Engineer: The target is D,D-heptose 1,7-bisphosphate phosphatase from Bacteroidota.

Target sequence: MAKHPAVFLDRDGTLIDDVGYIKHSSEVSFYSFTFEALSLLLEHFLLFIITNQSGIAKGITTEKEVSEVNKHIIKKLKEQDIVISDTFCCPHNTEDNCECKKPRTYFIDKANLLYNIDLSRSFIIGDHPSDIQCGLNAGITPIYLLTGHGKKHQNEINKETVICSNLLEASKHIILKNNQI

Starting minibinder: MKLLKKFLSKKSPRQLQQLLARLRAYLEDADDEELEEIYQFYEMILEKMNIKQIKSALERAKIFIEHRPELKEKEEEVIKIIEKVLEKKEKQ

Analyst: All structures here, and all verdicts on whether binding rises, falls or holds, are computed rather than measured.

Engineer: Could Y26F with F64Y boost the binder's affinity?

Analyst: No, predicted binding stays about level. With or without a hydroxyl, ring 26 in helix 2 rests on target V83, and ring 64 in helix 4 on target L114. Binder R60 trades contact with target L114 for a hydrogen bond to the L113 backbone. The starting sequence remains the working design.

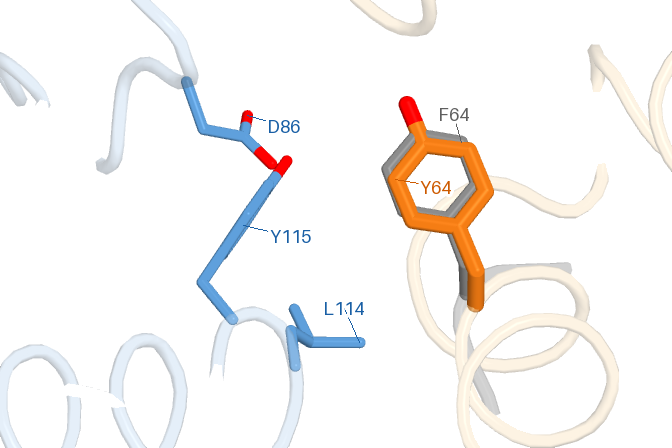
F64Y beside target D86, L114 and Y115, with the old side chain gray, the new one orange and target residues blue. Here and below, any dashes link polar atoms that lie close in one sampled model; only those that persist from model to model count as bonds in the text.

Engineer: Suppose someone swaps in R22M. Is that an upgrade?

Analyst: Yes, a predicted upgrade, and it is kept. This helix 2 arginine touches target L42 and hydrogen-bonds to its backbone. Methionine lies against target V83 instead, while binder Q18 gains hydrogen bonds to target H4 and the L42 backbone. A flexible, uncharged chain may suit this greasy patch better.

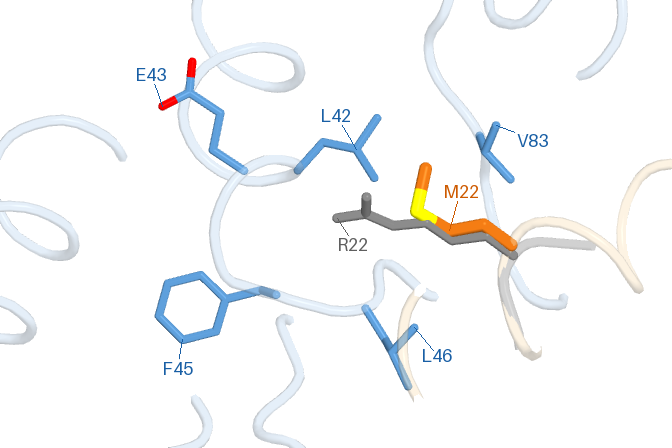
R22M with target L42, L46 and V83.

Engineer: Does F7K give the target a stronger partner than the working design?

Analyst: Yes, a stronger one by prediction, so K7 stays. The phenylalanine in helix 1 has no lasting target contact, whereas lysine grazes target L42 and E43, and binder L3 settles against that same leucine. Positive charge near the acidic E43 plausibly helps.

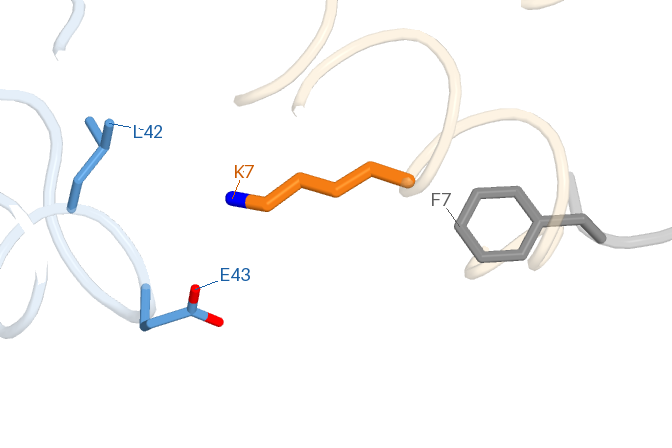
F7K near target L42 and E43, with the old binder laid onto the new pose.

Engineer: Could A21L plus H67Y strengthen binding?

Analyst: Yes, it is expected to, and both carry forward. In helix 2, leucine keeps alanine's contacts with target L46 and Y115 and also reaches H4, perhaps filling spare room. In helix 4, tyrosine keeps histidine's hydrogen bond to target D86 but loses the one to K110 and the contact with F88. Neither substitution can be credited separately.

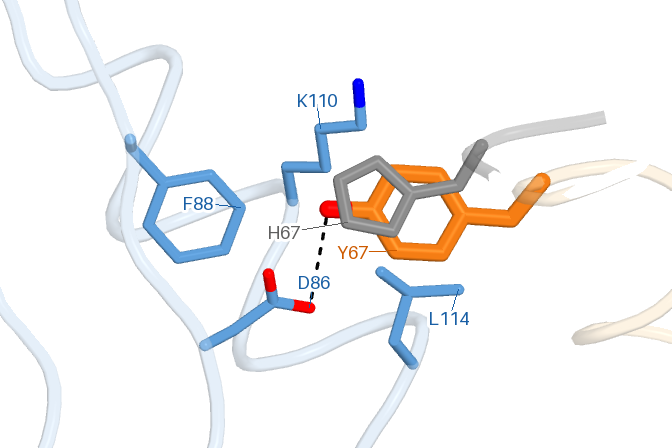
H67Y with target D86, F88, K110 and L114.

Engineer: Say L21R goes in. Would that be an upgrade?

Analyst: No, a large predicted downgrade, so L21 stays. Arginine reaches target M1 and hydrogen-bonds to the backbones of A2 and Y115, but gives up leucine's packing against Y115. The new bonds probably cannot repay the cost of placing a charge in a largely nonpolar site.

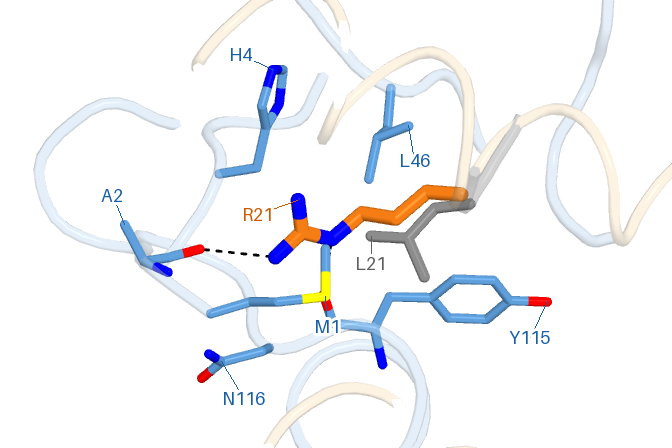
L21R among target M1, A2, H4, L46 and Y115.

Engineer: Is a mutant with M22V and R60L a stronger partner?

Analyst: No, it is modelled as far weaker and is dropped. Methionine 22 now lies on target L42 and L46, while the shorter valine meets only V83. In helix 4, leucine cannot make arginine's hydrogen bond to the target L113 backbone and only skims L114. Either loss could matter.

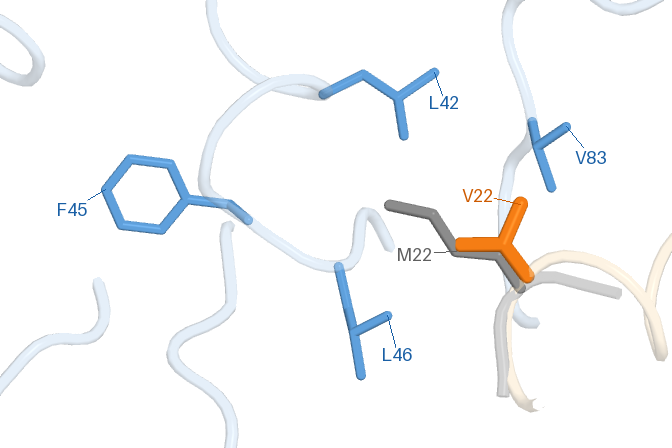
M22V with target L42, L46 and V83.

Engineer: Could L3F, S56E and R60N together raise affinity?

Analyst: Yes, predicted affinity rises, and all three join the working design. In helix 1, F3 extends leucine's contact with target L42 to E43, and the backbones of binder K2 and F3 hydrogen-bond to target D81. In helix 4, E56 touches target M1 as serine does, and N60 moves arginine's hydrogen bond from the target L113 backbone to that of L114. The gain could come from either helix.

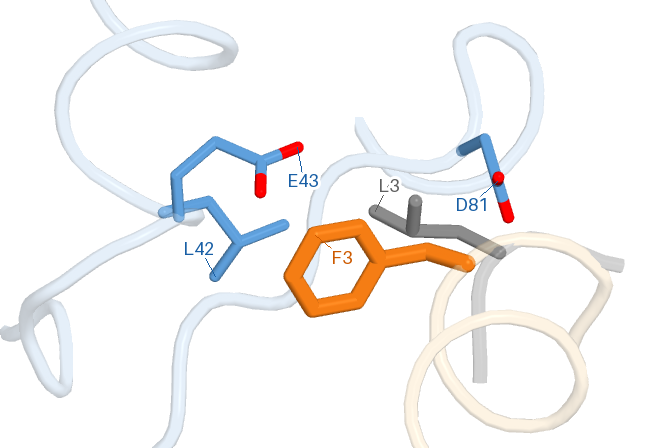
L3F with target L42, E43 and D81.

Engineer: Suppose S12K and R68K are swapped in. Is binding better?

Analyst: Yes, the computed result is an upgrade, and both are retained. Each sits in a loop, and position 12 has no stable target contact either way. Arginine 68 only brushes target D86, while lysine forms a salt bridge with it. That charge pair is the likelier explanation, though it isn't isolated.

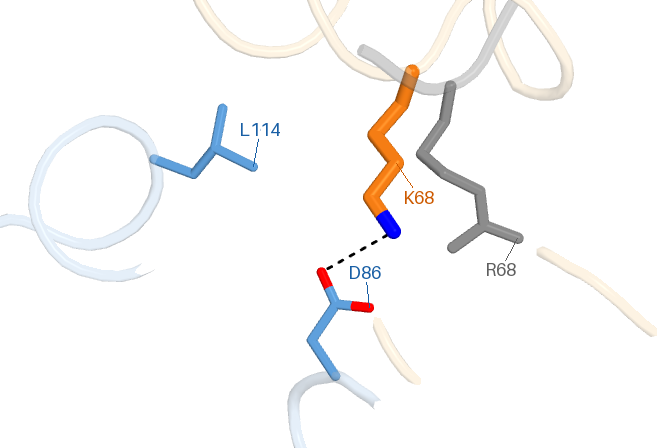
R68K with target D86 and L114.

Engineer: Would F3L, Q18L and I45A give the target a stronger partner?

Analyst: No, a much weaker one is predicted, and none is kept. Leucine 3 touches target D81 but lacks phenylalanine's contacts with L42 and E43, and helix 1 loses its hydrogen bonds to target D81 and the E43 backbone. In helix 2, L18 meets target H4 and L46 as glutamine does, without the polar tip. Position 45 in helix 3 stays off the target, though shrinking it might disturb the binder's fold.

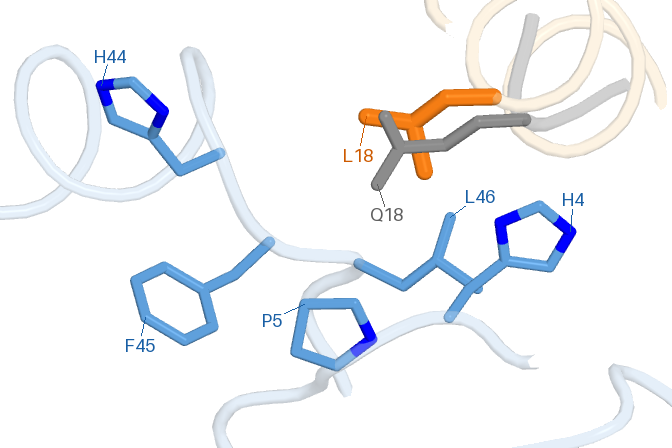
Q18L with target H4, P5 and L46.

Engineer: Could M44E boost binding?

Analyst: No, binding is expected to stay level. Neither side chain at this helix 3 position holds a contact with the target, which may be why the added charge matters little. The working design keeps M44.

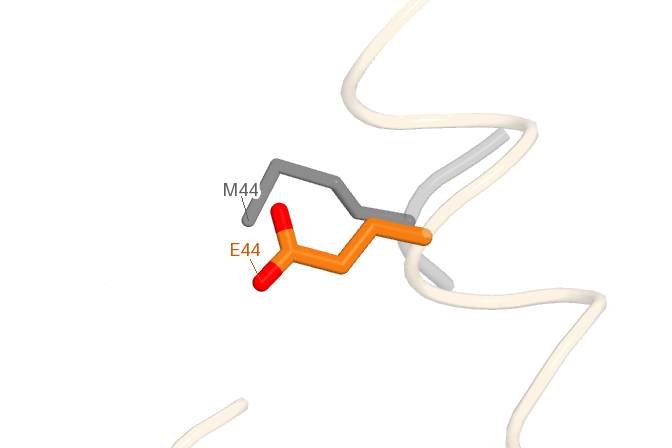
M44E, with no target residue close enough to be drawn.

Engineer: What if Q17A and Q18N go in? Is that an upgrade?

Analyst: No, a modelled downgrade, so both helix 2 glutamines stay. Position 17 goes from grazing target A2 and H4 to grazing only H4. Asparagine 18 gains a hydrogen bond to target H4 but loses glutamine's contact with L46, possibly because it is one carbon shorter.

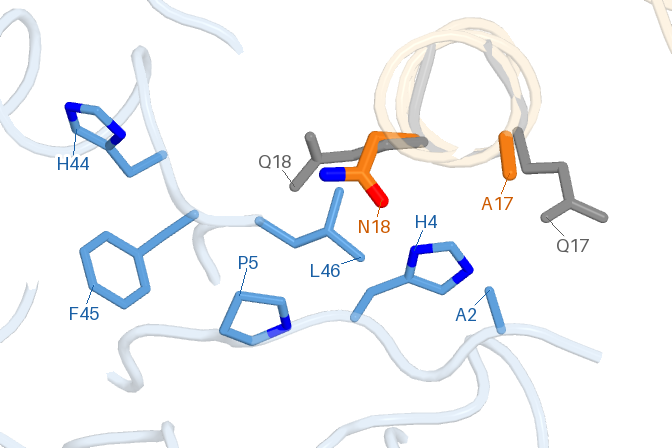
Q18N and Q17A with target A2, H4 and L46.

Engineer: Does Y67H with E75M make a stronger partner than the working design?

Analyst: Yes, it is predicted to be stronger and becomes the working design. Histidine 67 lies against target L113 and L114 just as tyrosine does, and position 75 in helix 5 stays off the interface, so their own contacts don't explain the gain. Elsewhere, binder E59 picks up target M1 and binder F64 picks up target L114 and Y115, suggesting that helix 4 seats more closely.

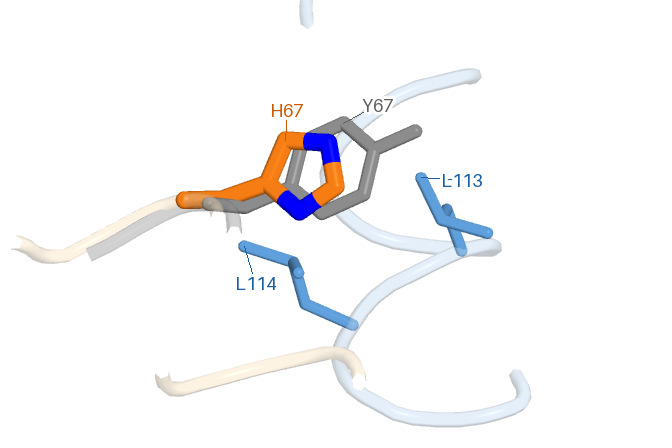
Y67H with target L113 and L114.

Engineer: Could M1R and R24L increase affinity?

Analyst: No, computed affinity falls sharply, and the pair is discarded. The binder's first residue loses its faint contact with target D81, and the neighboring backbone hydrogen bonds to D81 disappear. In helix 2, R24 donates a hydrogen bond to the target L114 backbone, whereas leucine has no side-chain donor and loses touch with the target. The blame may be shared.

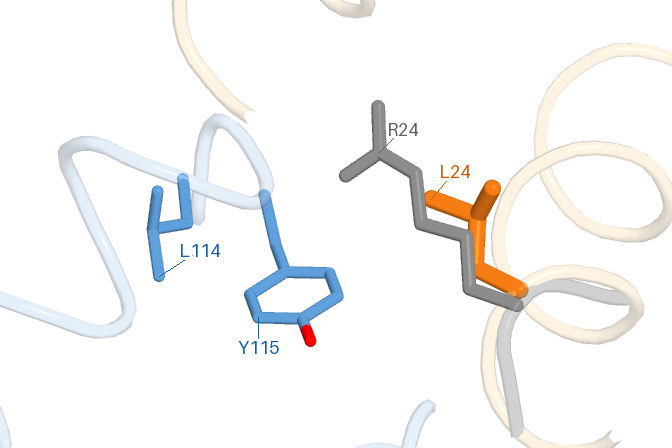
R24L with target L114 and Y115.

Engineer: Suppose the mutant carries K7Y, Y26M and N60G. An upgrade?

Analyst: No, a steep downgrade by prediction, so the working design stands. Tyrosine 7 hydrogen-bonds to target E43 but cannot replace lysine's salt bridge. Methionine 26 keeps target V83 but loses the ring's contact with K78. Glycine 60 forfeits the hydrogen bond to the target L114 backbone and may loosen its own helix. Any of these could contribute.

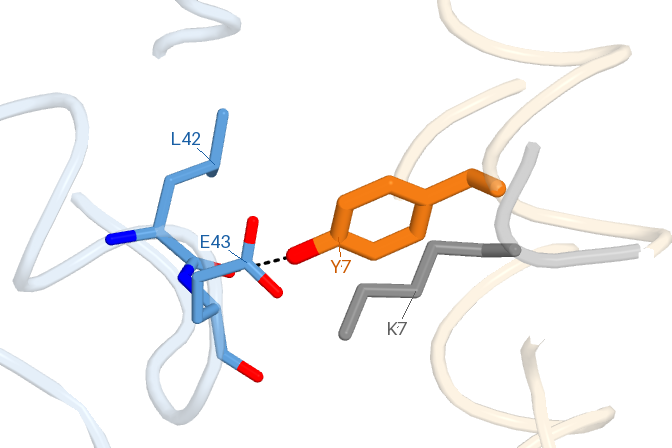
K7Y with target L42 and E43.

Engineer: Does the target get a stronger partner from F3Y?

Analyst: No, an equivalent one in the predictions, and F3 stays. Tyrosine still rests on target L42 and adds a hydrogen bond to its backbone, but loses contact with E43. Helix 1 also loses its hydrogen bonds to target D81 and the E43 backbone. Either the new bond compensates or those bonds are not decisive alone.

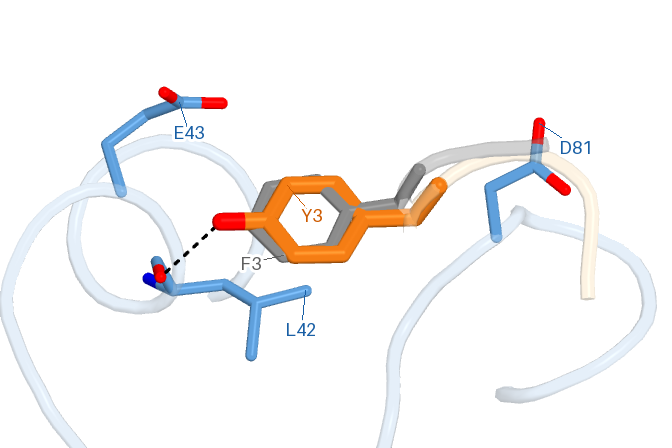
F3Y with target L42, E43 and D81.

Engineer: Could A25Y with N60E tighten binding?

Analyst: No, predicted binding drops a long way, and neither is adopted. In helix 2, tyrosine spreads over target I74, K78, V83 and I84 and bonds to the I74 backbone, but alanine's backbone hydrogen bond to target K78 is gone. Glutamate 60 bonds to target N116 instead of the L114 backbone. The ring may be too bulky, or the carboxylate a poor replacement for a hydrogen-bond donor.

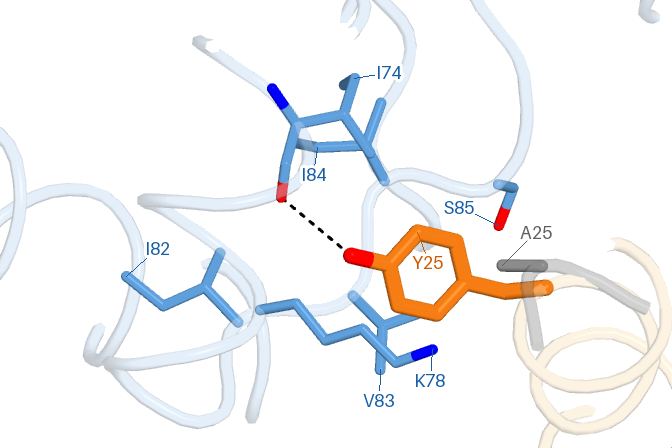
A25Y among target I74, K78, V83 and I84.

Engineer: Say someone swaps in Q18N and M22Y. Would binding improve?

Analyst: No, a downgrade is expected, and the mutant is set aside. Asparagine 18 again bonds to target H4 and lets go of L46. Tyrosine 22 keeps methionine's contact with target L46, adds L42 and V83, and bonds to the L42 and F45 backbones, while binder F3 slips off target E43. Both mutants containing Q18N fare worse, which casts suspicion on it without isolating it.

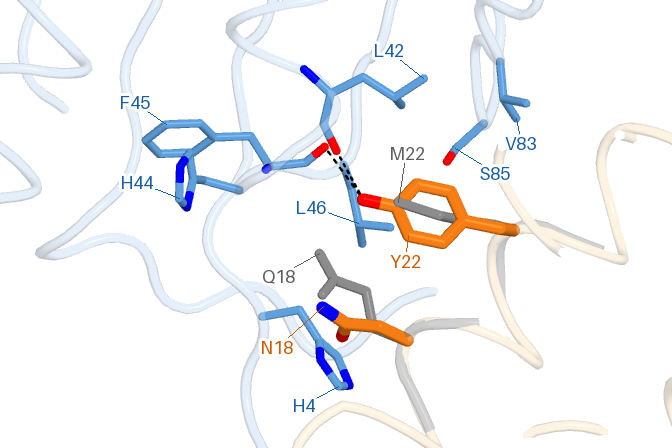
M22Y and Q18N with target H4, L42, F45, L46 and V83.

Engineer: Which design is best overall?

Analyst: The one carrying L3F, F7K, S12K, A21L, R22M, S56E, R60N, R68K and E75M, with position 67 back to histidine. It is predicted to bind far better than the start, and its interface is modelled with confidence.

Final sequence: MKFLKKKLSKKKPRQLQQLLLMLRAYLEDADDEELEEIYQFYEMILEKMNIKQIKEALENAKIFIEHKPELKEKMEEVIKIIEKVLEKKEKQ

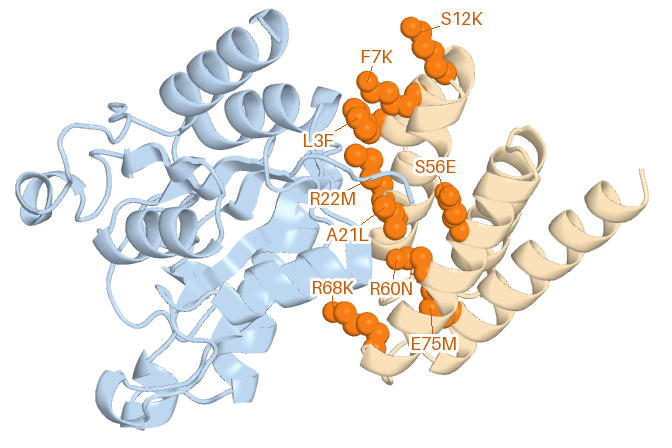
The whole final complex, with the target pale blue, the binder pale orange and side chains that differ from the start as orange spheres.

Engineer: What does this target want from a binder?

Analyst: The predictions favor nonpolar cover for its hydrophobic patches, edged with polar contacts. Binder helix 1 suits an aromatic ring at 3 against target L42, and lysine at 7 beside target E43. Helix 2 suits leucine at 21 against target H4 and Y115, methionine at 22 by target L46, and an aromatic ring at 26 over target V83. In helix 4, binder I63, F64 and H67 cover the target's L113 to Y115 stretch.

They also favor donors at binder 24 and 60 that reach the target L114 backbone, lysine at 68 for target D86, glutamine at 18 and a small residue at 25, though these preferences rest on combined substitutions.

The clearest thing to avoid is arginine at binder 21. More tentatively, avoid shortening 18 or 22, enlarging 25, or removing the donors at 24 and 60. Extra contacts alone do not assure better predicted binding.